# A minibinder against recombination protein RecR

RecR target sequence: MFSPLIKELMESLRCLPGVGPKSAQKMALYLLERDSQGADRLANALRDALDKVGRCATCRTLTEDTECSICLDQARDGTRLCIVETPADVIAMENAGSFDGRYFVLLGHLSPIDGIGPEELGLDRLENLVRNTDVEEVIIATNSTIEGEATSHYISELLKPLNIELSRLAQGVPMGGELEYVDGNTLALALKGRKKL

Starting binder sequence: GRWERIYEATENPEAKRRVGALLRQMADEQDAKLDEWLAKAAATDDLGEKREAEIRFFVEYFKVEFKARRKMRAVLREHGLEHIDRAHR

The predicted pose of the binder on its target:
């Protein structure tokens, strides 16, 4: 029998993956009883991020600016473009430390069931980016799932007429795994051993 | 999906008829690609060949959708209705 405001807080916390009714209750009561300053900081951070964080106009990763710092970094190798499914994959690649080119973030993979197709993945923007810049190699780093491989094949066929080098991240990455959860050394080896398509 | 919502939102009778016809054609072509995949998968016991057929189906499914989307957008443009497409992006 919680008050309406406490119930709404509990239900709102369930928007997070992995948070069930018991976890949401524990979190809500902790924030209200034990760390109201932390609760206030959390509320402000959520509001500020929602208001100020968007998608990079070029690569579609999360950024507070029109273009992200990676796209604006002129020291990077602008001839190499790595295609990943999510912004978390960009972070994983950056943490591995083996890649100095730039990224394009699909924000998903092809899925007939979910209705996620080439337009939702921004493939027109990807083609325009490759056509209108100095890109010489595209590295397709989608996941090893059926959906990720289908996405890779579609992109390969889309970009092949542009006479760029296409390659696929090497088989050292586990089948069905997400790049975000792959060890950095494994990811570095997969980049080094990438297959020309 | 989104194009069905666009269809429902389209009030101009001729534009609605044309978009509806393209949606039905798209569905028929995608069903044909599904049938091709099922036939190829049934014709082999090799797991790699089954996987390749499924991957090819996903690719072809969206090639059909891409062509249909271009045609439906052209219909909306001819009727001055591009705003309906933008409203549902």
């Amino acid at each position: 029998m919680f008050s309406p405001l406490i119930k709404e807080l509990m239900e709102s916390l369930r928007c997070l993956p992995g948070v069930g009714p018991k976890s949401a209750q524990k979190m809500a009561l902790y924030l209200l009883e034990r760390d109201s300053q932390g609760a206030d900081r959390l509320a402000n951070a959520l509001r500020d991020a929602l208001d100020k964080v968007g998608r990079c106009a070029t690569c579609r990763t999360l950024t507070e600016d029109t273009e992200c710092s990676i796209c604006l970094d002129q020291a990077r190798d602008g001839t190499r473009l790595c295609i990943v499914e999510t912004p978390a994959d960009v972070i994983a690649m950056e943490n591995a430390g083996s890649f100095d080119g730039r990224y394009f973030v699909l924000l998903g993979h092809l899925s007939p069931i979910d209705g996620i197709g080439p337009e939702e993945l921004g493939l027109d923007r990807l083609e325009n980016l490759v056509r209108n810049t100095d890109v010489e190699e595209v590295i397709i780093a989608t996941n090893s799932t059926i959906e990720g491989e289908a996405t890779s094949h579609y992109i390969s066929e889309l970009l092949k007429p542009l006479n760029i080098e296409l390659s696929r991240l090497a088989q050292g990455v586990p089948m069905g795994g997400e790049l975000e959860y792959v060890d950095g050394n494994t990811l570095a080896l997969a980049l080094k051993g990438r297959k020309k398509l | 999906g989104r194009w069905e919502r666009i269809y429902e939102a389209t009030e101009n009778p001729e534009a609605k008829r044309r978009v509806g016809a393209l949606l039905r054609q798209m569905a028929d072509e995608q069903d044909a690609k599904l049938d091709e995949w099922l036939a190829k998968a049934a014709a082999t016991d090799d797991l790699g060949e089954k996987r390749e057929a499924e991957i090819r189906f996903f690719v072809e499914y969206f090639k059909v959708e891409f062509k249909a989307r271009r045609k439906m957008r052209a219909v909306l443009r001819e009727h001055g209705l591009e705003h309906i497409d933008r409203a549902h992006r």

All structures and binding effects described here are predicted by computation, and none has been measured.

## The middle of the binder's third helix

The first mutant carries Y61→A in helix 3 of the binder. By the score it is far inferior to the starting design, which serves as the baseline. Y61 rests against target P112, and with alanine there the binder has no reliably predicted position on RecR. Aromatic rings often pair well with proline, and a lone methyl group is probably too small to cover the same surface.

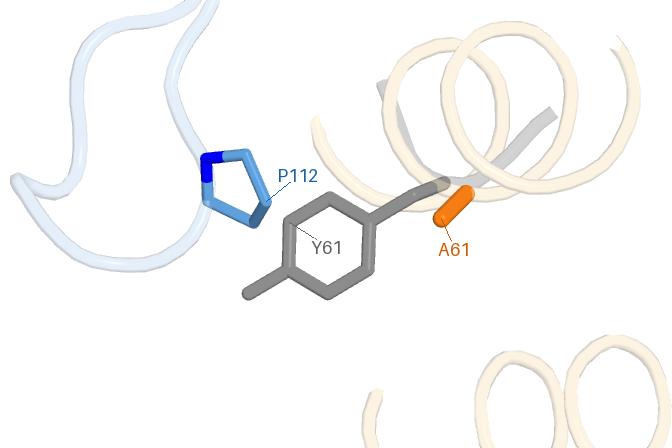
The Y61→A swap beside target P112, with the old side chain in gray, the new one in orange and the target in blue. These views use one predicted model apiece and draw its polar contacts as dashes; the text follows the consensus of the predictions, so the two can differ.

Two residues along, K63→A is also far inferior by the score. Binder K63 does two jobs in the baseline, lying against target Y154 and forming a salt bridge with target E157. Lysine suits this pair because it has a long hydrocarbon stem and a positive tip. Alanine has neither, which may be why this mutant yields no trustworthy model of the complex.

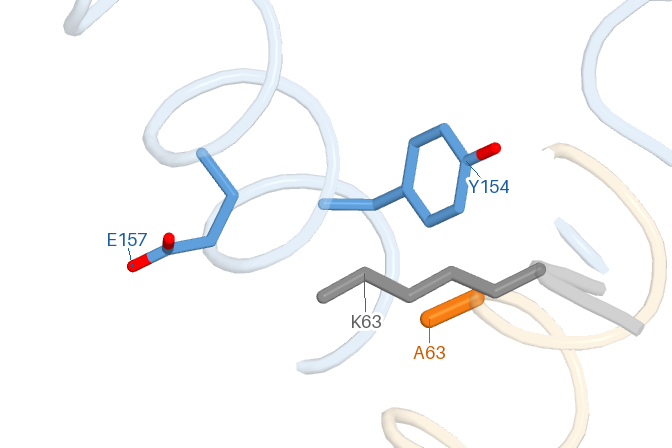
The K63→A swap, shown with target Y154 and E157.

The next mutant combines F62→N with R73→Y and is inferior by a wide margin. In the baseline, binder F62 nestles among target L110, S111, P112, I116, G117, P118 and Y154, while binder R73 forms a salt bridge with target E119. Asparagine brings a small polar group to a largely nonpolar pocket, and tyrosine gives up the positive charge. The mutant cannot be placed with confidence, and either swap or both could be responsible.

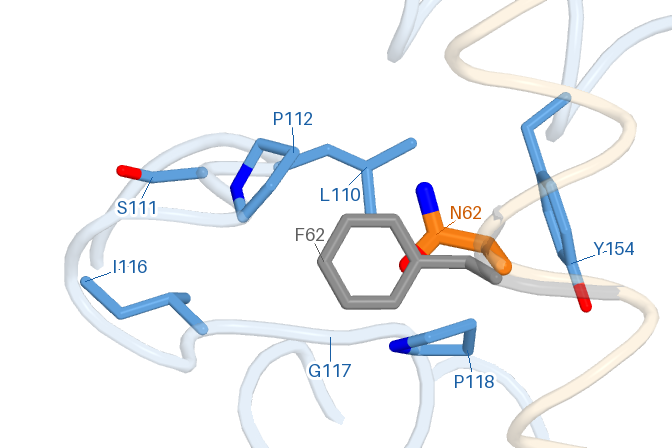
The F62→N swap overlaid on the baseline pose, among target L110, S111, P112, I116, G117, P118 and Y154.

Pairing Y61→L with R73→H gives a mutant that is far inferior by the score. Leucine is hydrophobic but lacks the flat face that binder Y61 offers target P112. Histidine, shorter than arginine and mostly uncharged, is unlikely to sustain the salt bridge to target E119. No dependable pose emerges, and the effects of the two swaps cannot be separated.

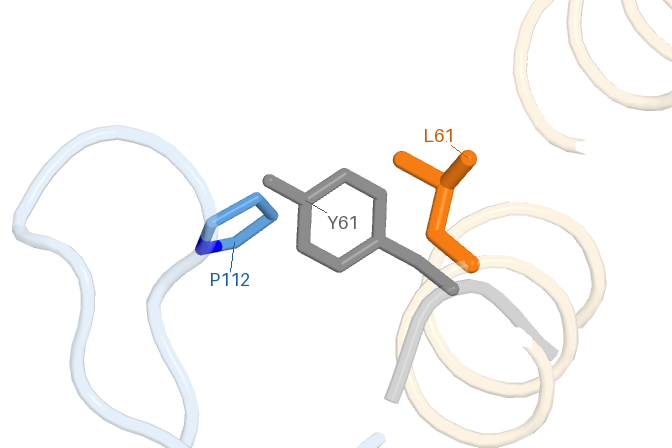
The Y61→L swap next to target P112.

On its own, K63→L is far inferior to the baseline. Leucine could in principle supply nonpolar contact with target Y154, as the lysine stem does, but it has no charge to pair with target E157. The binder's placement becomes uncertain, suggesting that hydrophobic bulk alone is not enough at this position.

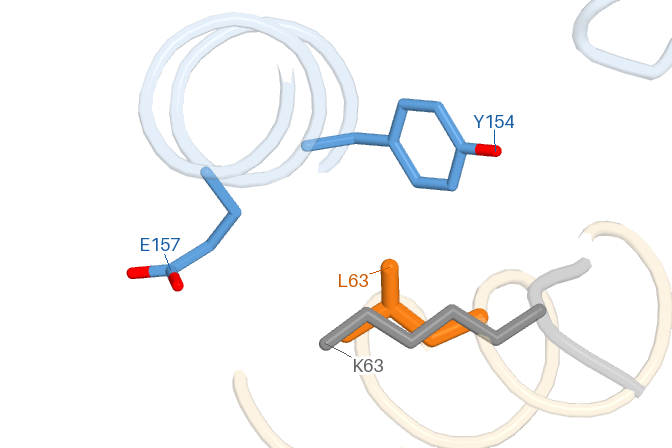
The K63→L swap alongside target Y154 and E157.

The Y61→F mutant is about level with the baseline by the score. Phenylalanine meets target P112 just as tyrosine does, although binder V59 loses contact with target Y154. The hydroxyl group therefore seems dispensable, and comparison with alanine points to the ring as the useful part. The swap is not carried forward, and the starting design remains the baseline.

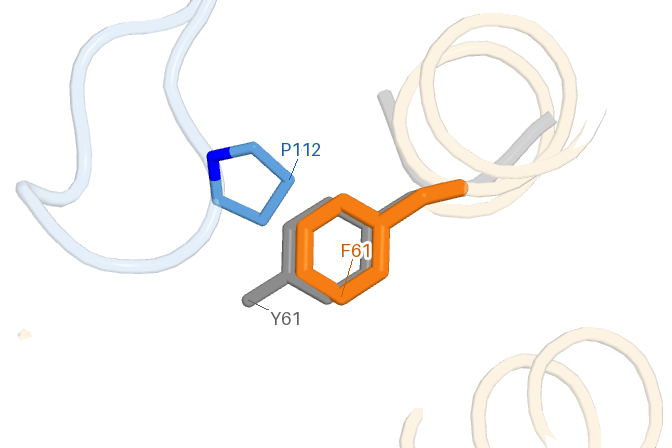
The Y61→F swap, drawn with target P112.

## The flanks of the interface and the target helix around A150

A mutant with R51→K and R69→V, at opposite ends of the contact face of helix 3, is superior by the score. Binder R51 hydrogen-bonds to the backbone of target S144 and leans on target I146 and M175, whereas lysine keeps only the I146 contact. Binder R69 lies against target E119 and forms salt bridges with it and E120, whereas valine only grazes E119. Both swaps shed interactions, so the contacts do not explain the gain, and this mutant alone cannot assign it to either. Both enter the new baseline.

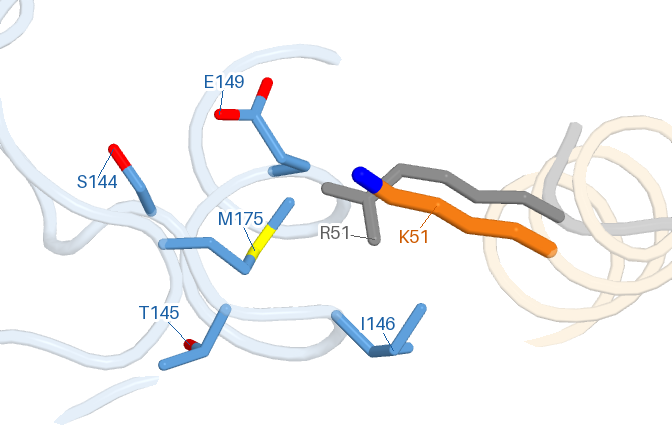
The R51→K swap near target S144, T145, I146, E149 and M175.

Made on this baseline, I55→E is far inferior by the score. Binder I55 sits against a target helix, touching its residues I146, E149, A150 and H153. Glutamate would bring a negative charge into that close-packed patch, next to the acidic target E149. The cost of burying the charge and repulsion between the acids are plausible reasons why no convincing complex is predicted.

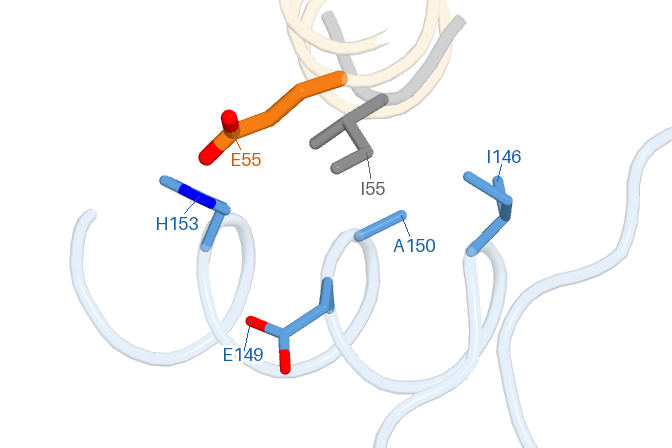
The I55→E swap overlaid on the baseline pose, with target I146, E149, A150 and H153.

The K51→R mutant is superior by the score and becomes the baseline. Restoring arginine brings back the hydrogen bond to the backbone of target S144 and the contact with target M175, while keeping the one with I146. Its longer reach and broad guanidinium group probably suit this site better than lysine's amine does.

The binder now differs from the start only by R69→V, which isolates that swap as favorable. Exposed salt bridges often contribute little because water competes for the charges, but why valine is preferred remains unclear.

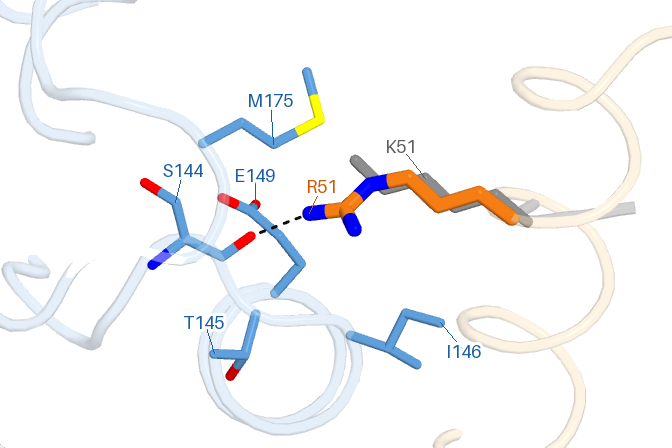
The K51→R swap, shown with target S144, T145, I146, E149 and M175.

With I55→F, the binder is inferior by a large margin. Phenylalanine preserves the hydrophobic character that isoleucine presents to target I146, E149, A150 and H153, yet the prediction settles on no reliable arrangement. Shape apparently matters as well as polarity, since a large rigid ring may not fit where a compact branched side chain does.

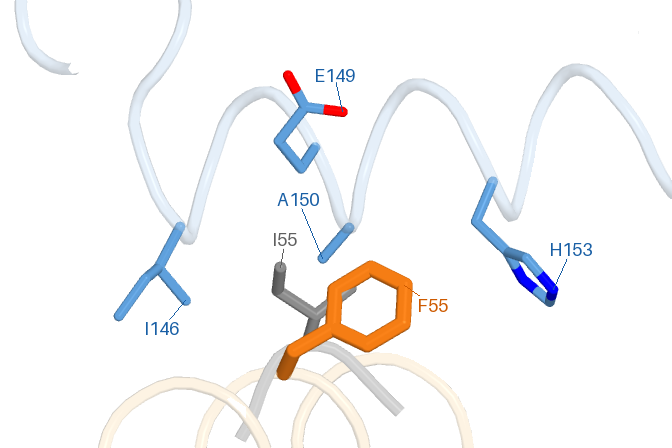
The I55→F swap beside target I146, E149, A150 and H153.

At the same position, I55→R is far inferior by the score. Arginine might in principle pair with target E149, but it replaces isoleucine's close packing around target I146 and A150 with a long, charged chain, and the mutant's pose is left in doubt. With both charges and an aromatic ring disfavored, the simplest inference is that this site needs a nonpolar side chain of moderate size.

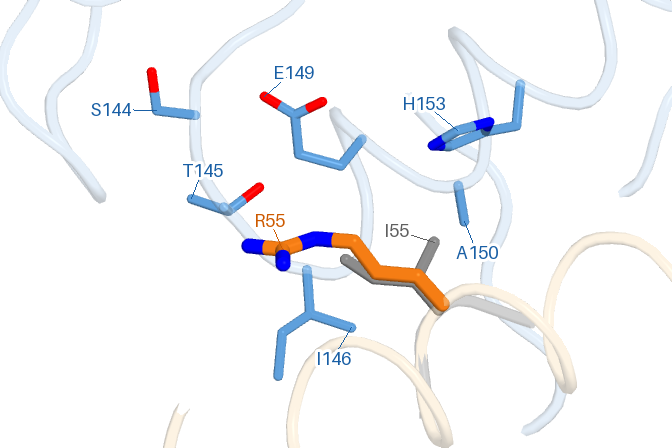
The I55→R swap overlaid on the baseline pose, near target S144, T145, I146, E149, A150 and H153.

## The pocket and rim around target P118 and Y154

The F66→V mutant is superior by the score. Binder F66, one helical turn beyond F62, only brushes target Y154, whereas valine settles against target P118. The smaller residue seems to fit the rim of the pocket better, supplying a nonpolar contact where the large ring is little used. V66 joins V69 in the baseline.

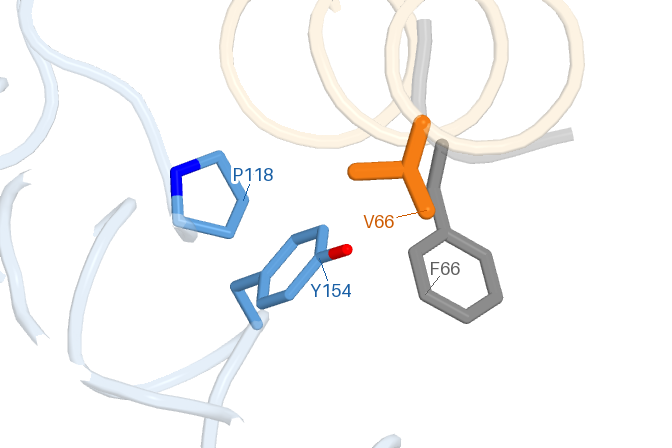
The F66→V swap with target P118 and Y154.

Against this baseline, F62→P is far inferior. The swap removes the ring that fills the pocket between target L110, P112, I116, P118 and Y154. Proline also lacks the backbone NH needed for helical hydrogen bonding, so it may distort helix 3. Either effect could explain why the binder can no longer be positioned with any certainty.

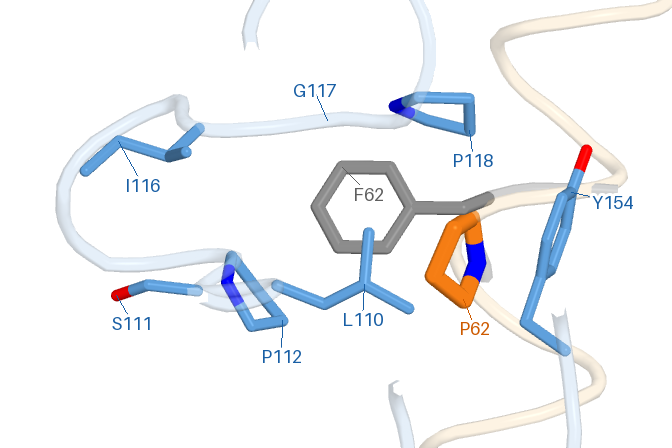
The F62→P swap overlaid on the baseline pose, among target L110, S111, P112, I116, G117, P118 and Y154.

The F62→Y mutant is far inferior by the score as well. Tyrosine occupies the same pocket and adds hydrogen bonds to the backbone of target S111 and I116, but packing changes elsewhere. Binder I55 and F58 both lose target I146, and binder V59 exchanges target A150 for H153. Making room for the hydroxyl may shift the binder against the target helix, so that new hydrogen bonds come at the cost of a poorer overall fit.

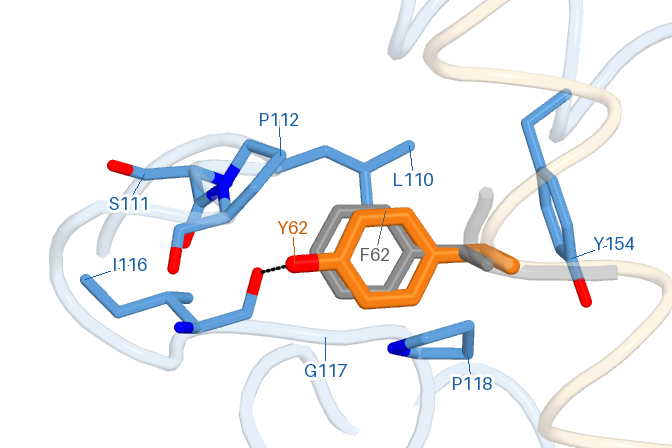
The F62→Y swap surrounded by target L110, S111, P112, I116, G117, P118 and Y154.

Next door, K63→V is far inferior to the baseline. Valine is short, uncharged and less suited to a helix than lysine, and it cannot reproduce the combined contact with target Y154 and E157. As with alanine and leucine, no credible pose results. All three remove the charge, making the lost salt bridge the likeliest shared cause.

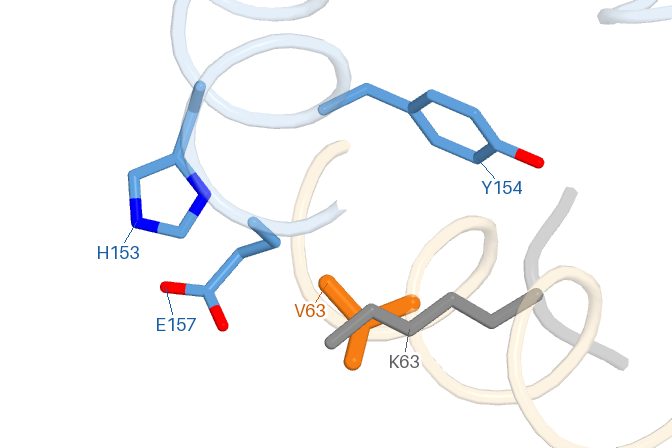
The K63→V swap near target H153, Y154 and E157.

## The interface as a whole

The best design of the series carries F66→V and R69→V, with arginine at position 51 as at the start. It is far superior to the starting design by the score, and its interface is predicted with confidence.

Final binder sequence: GRWERIYEATENPEAKRRVGALLRQMADEQDAKLDEWLAKAAATDDLGEKREAEIRFFVEYFKVEVKAVRKMRAVLREHGLEHIDRAHR

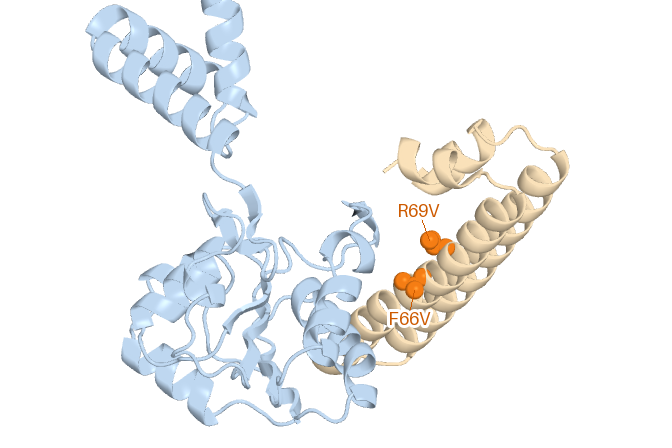
The whole final complex, with RecR in pale blue, the binder in pale orange and the side chains from F66→V and R69→V as orange spheres.

The predictions favor a binder that presents a closely fitted hydrophobic stripe along helix 3. Binder F62 fills the pocket formed by the target's L110 to P118 segment and Y154, and binder I55 supplies compact packing around target A150. Position 61 appears to need an aromatic ring against target P112, with tyrosine and phenylalanine serving about equally. Binder F58 spans target P112, I146, E147 and A150, though no mutant tests it.

Around that stripe, the favored binder residues are lysine at 63 for target Y154 and E157, and arginine rather than lysine at 51 for the backbone of target S144. Valine is preferred to phenylalanine at 66, beside target P118, and to arginine at 69. Binder R2 and R73 retain modelled salt bridges to target E119, but their individual worth is not established.

The predictions argue against charge or a bulky ring at 55, loss of the ring at 61, and short nonpolar residues at 63. At 62 they favor keeping phenylalanine and avoiding proline or added polarity, even a single hydroxyl that makes new hydrogen bonds.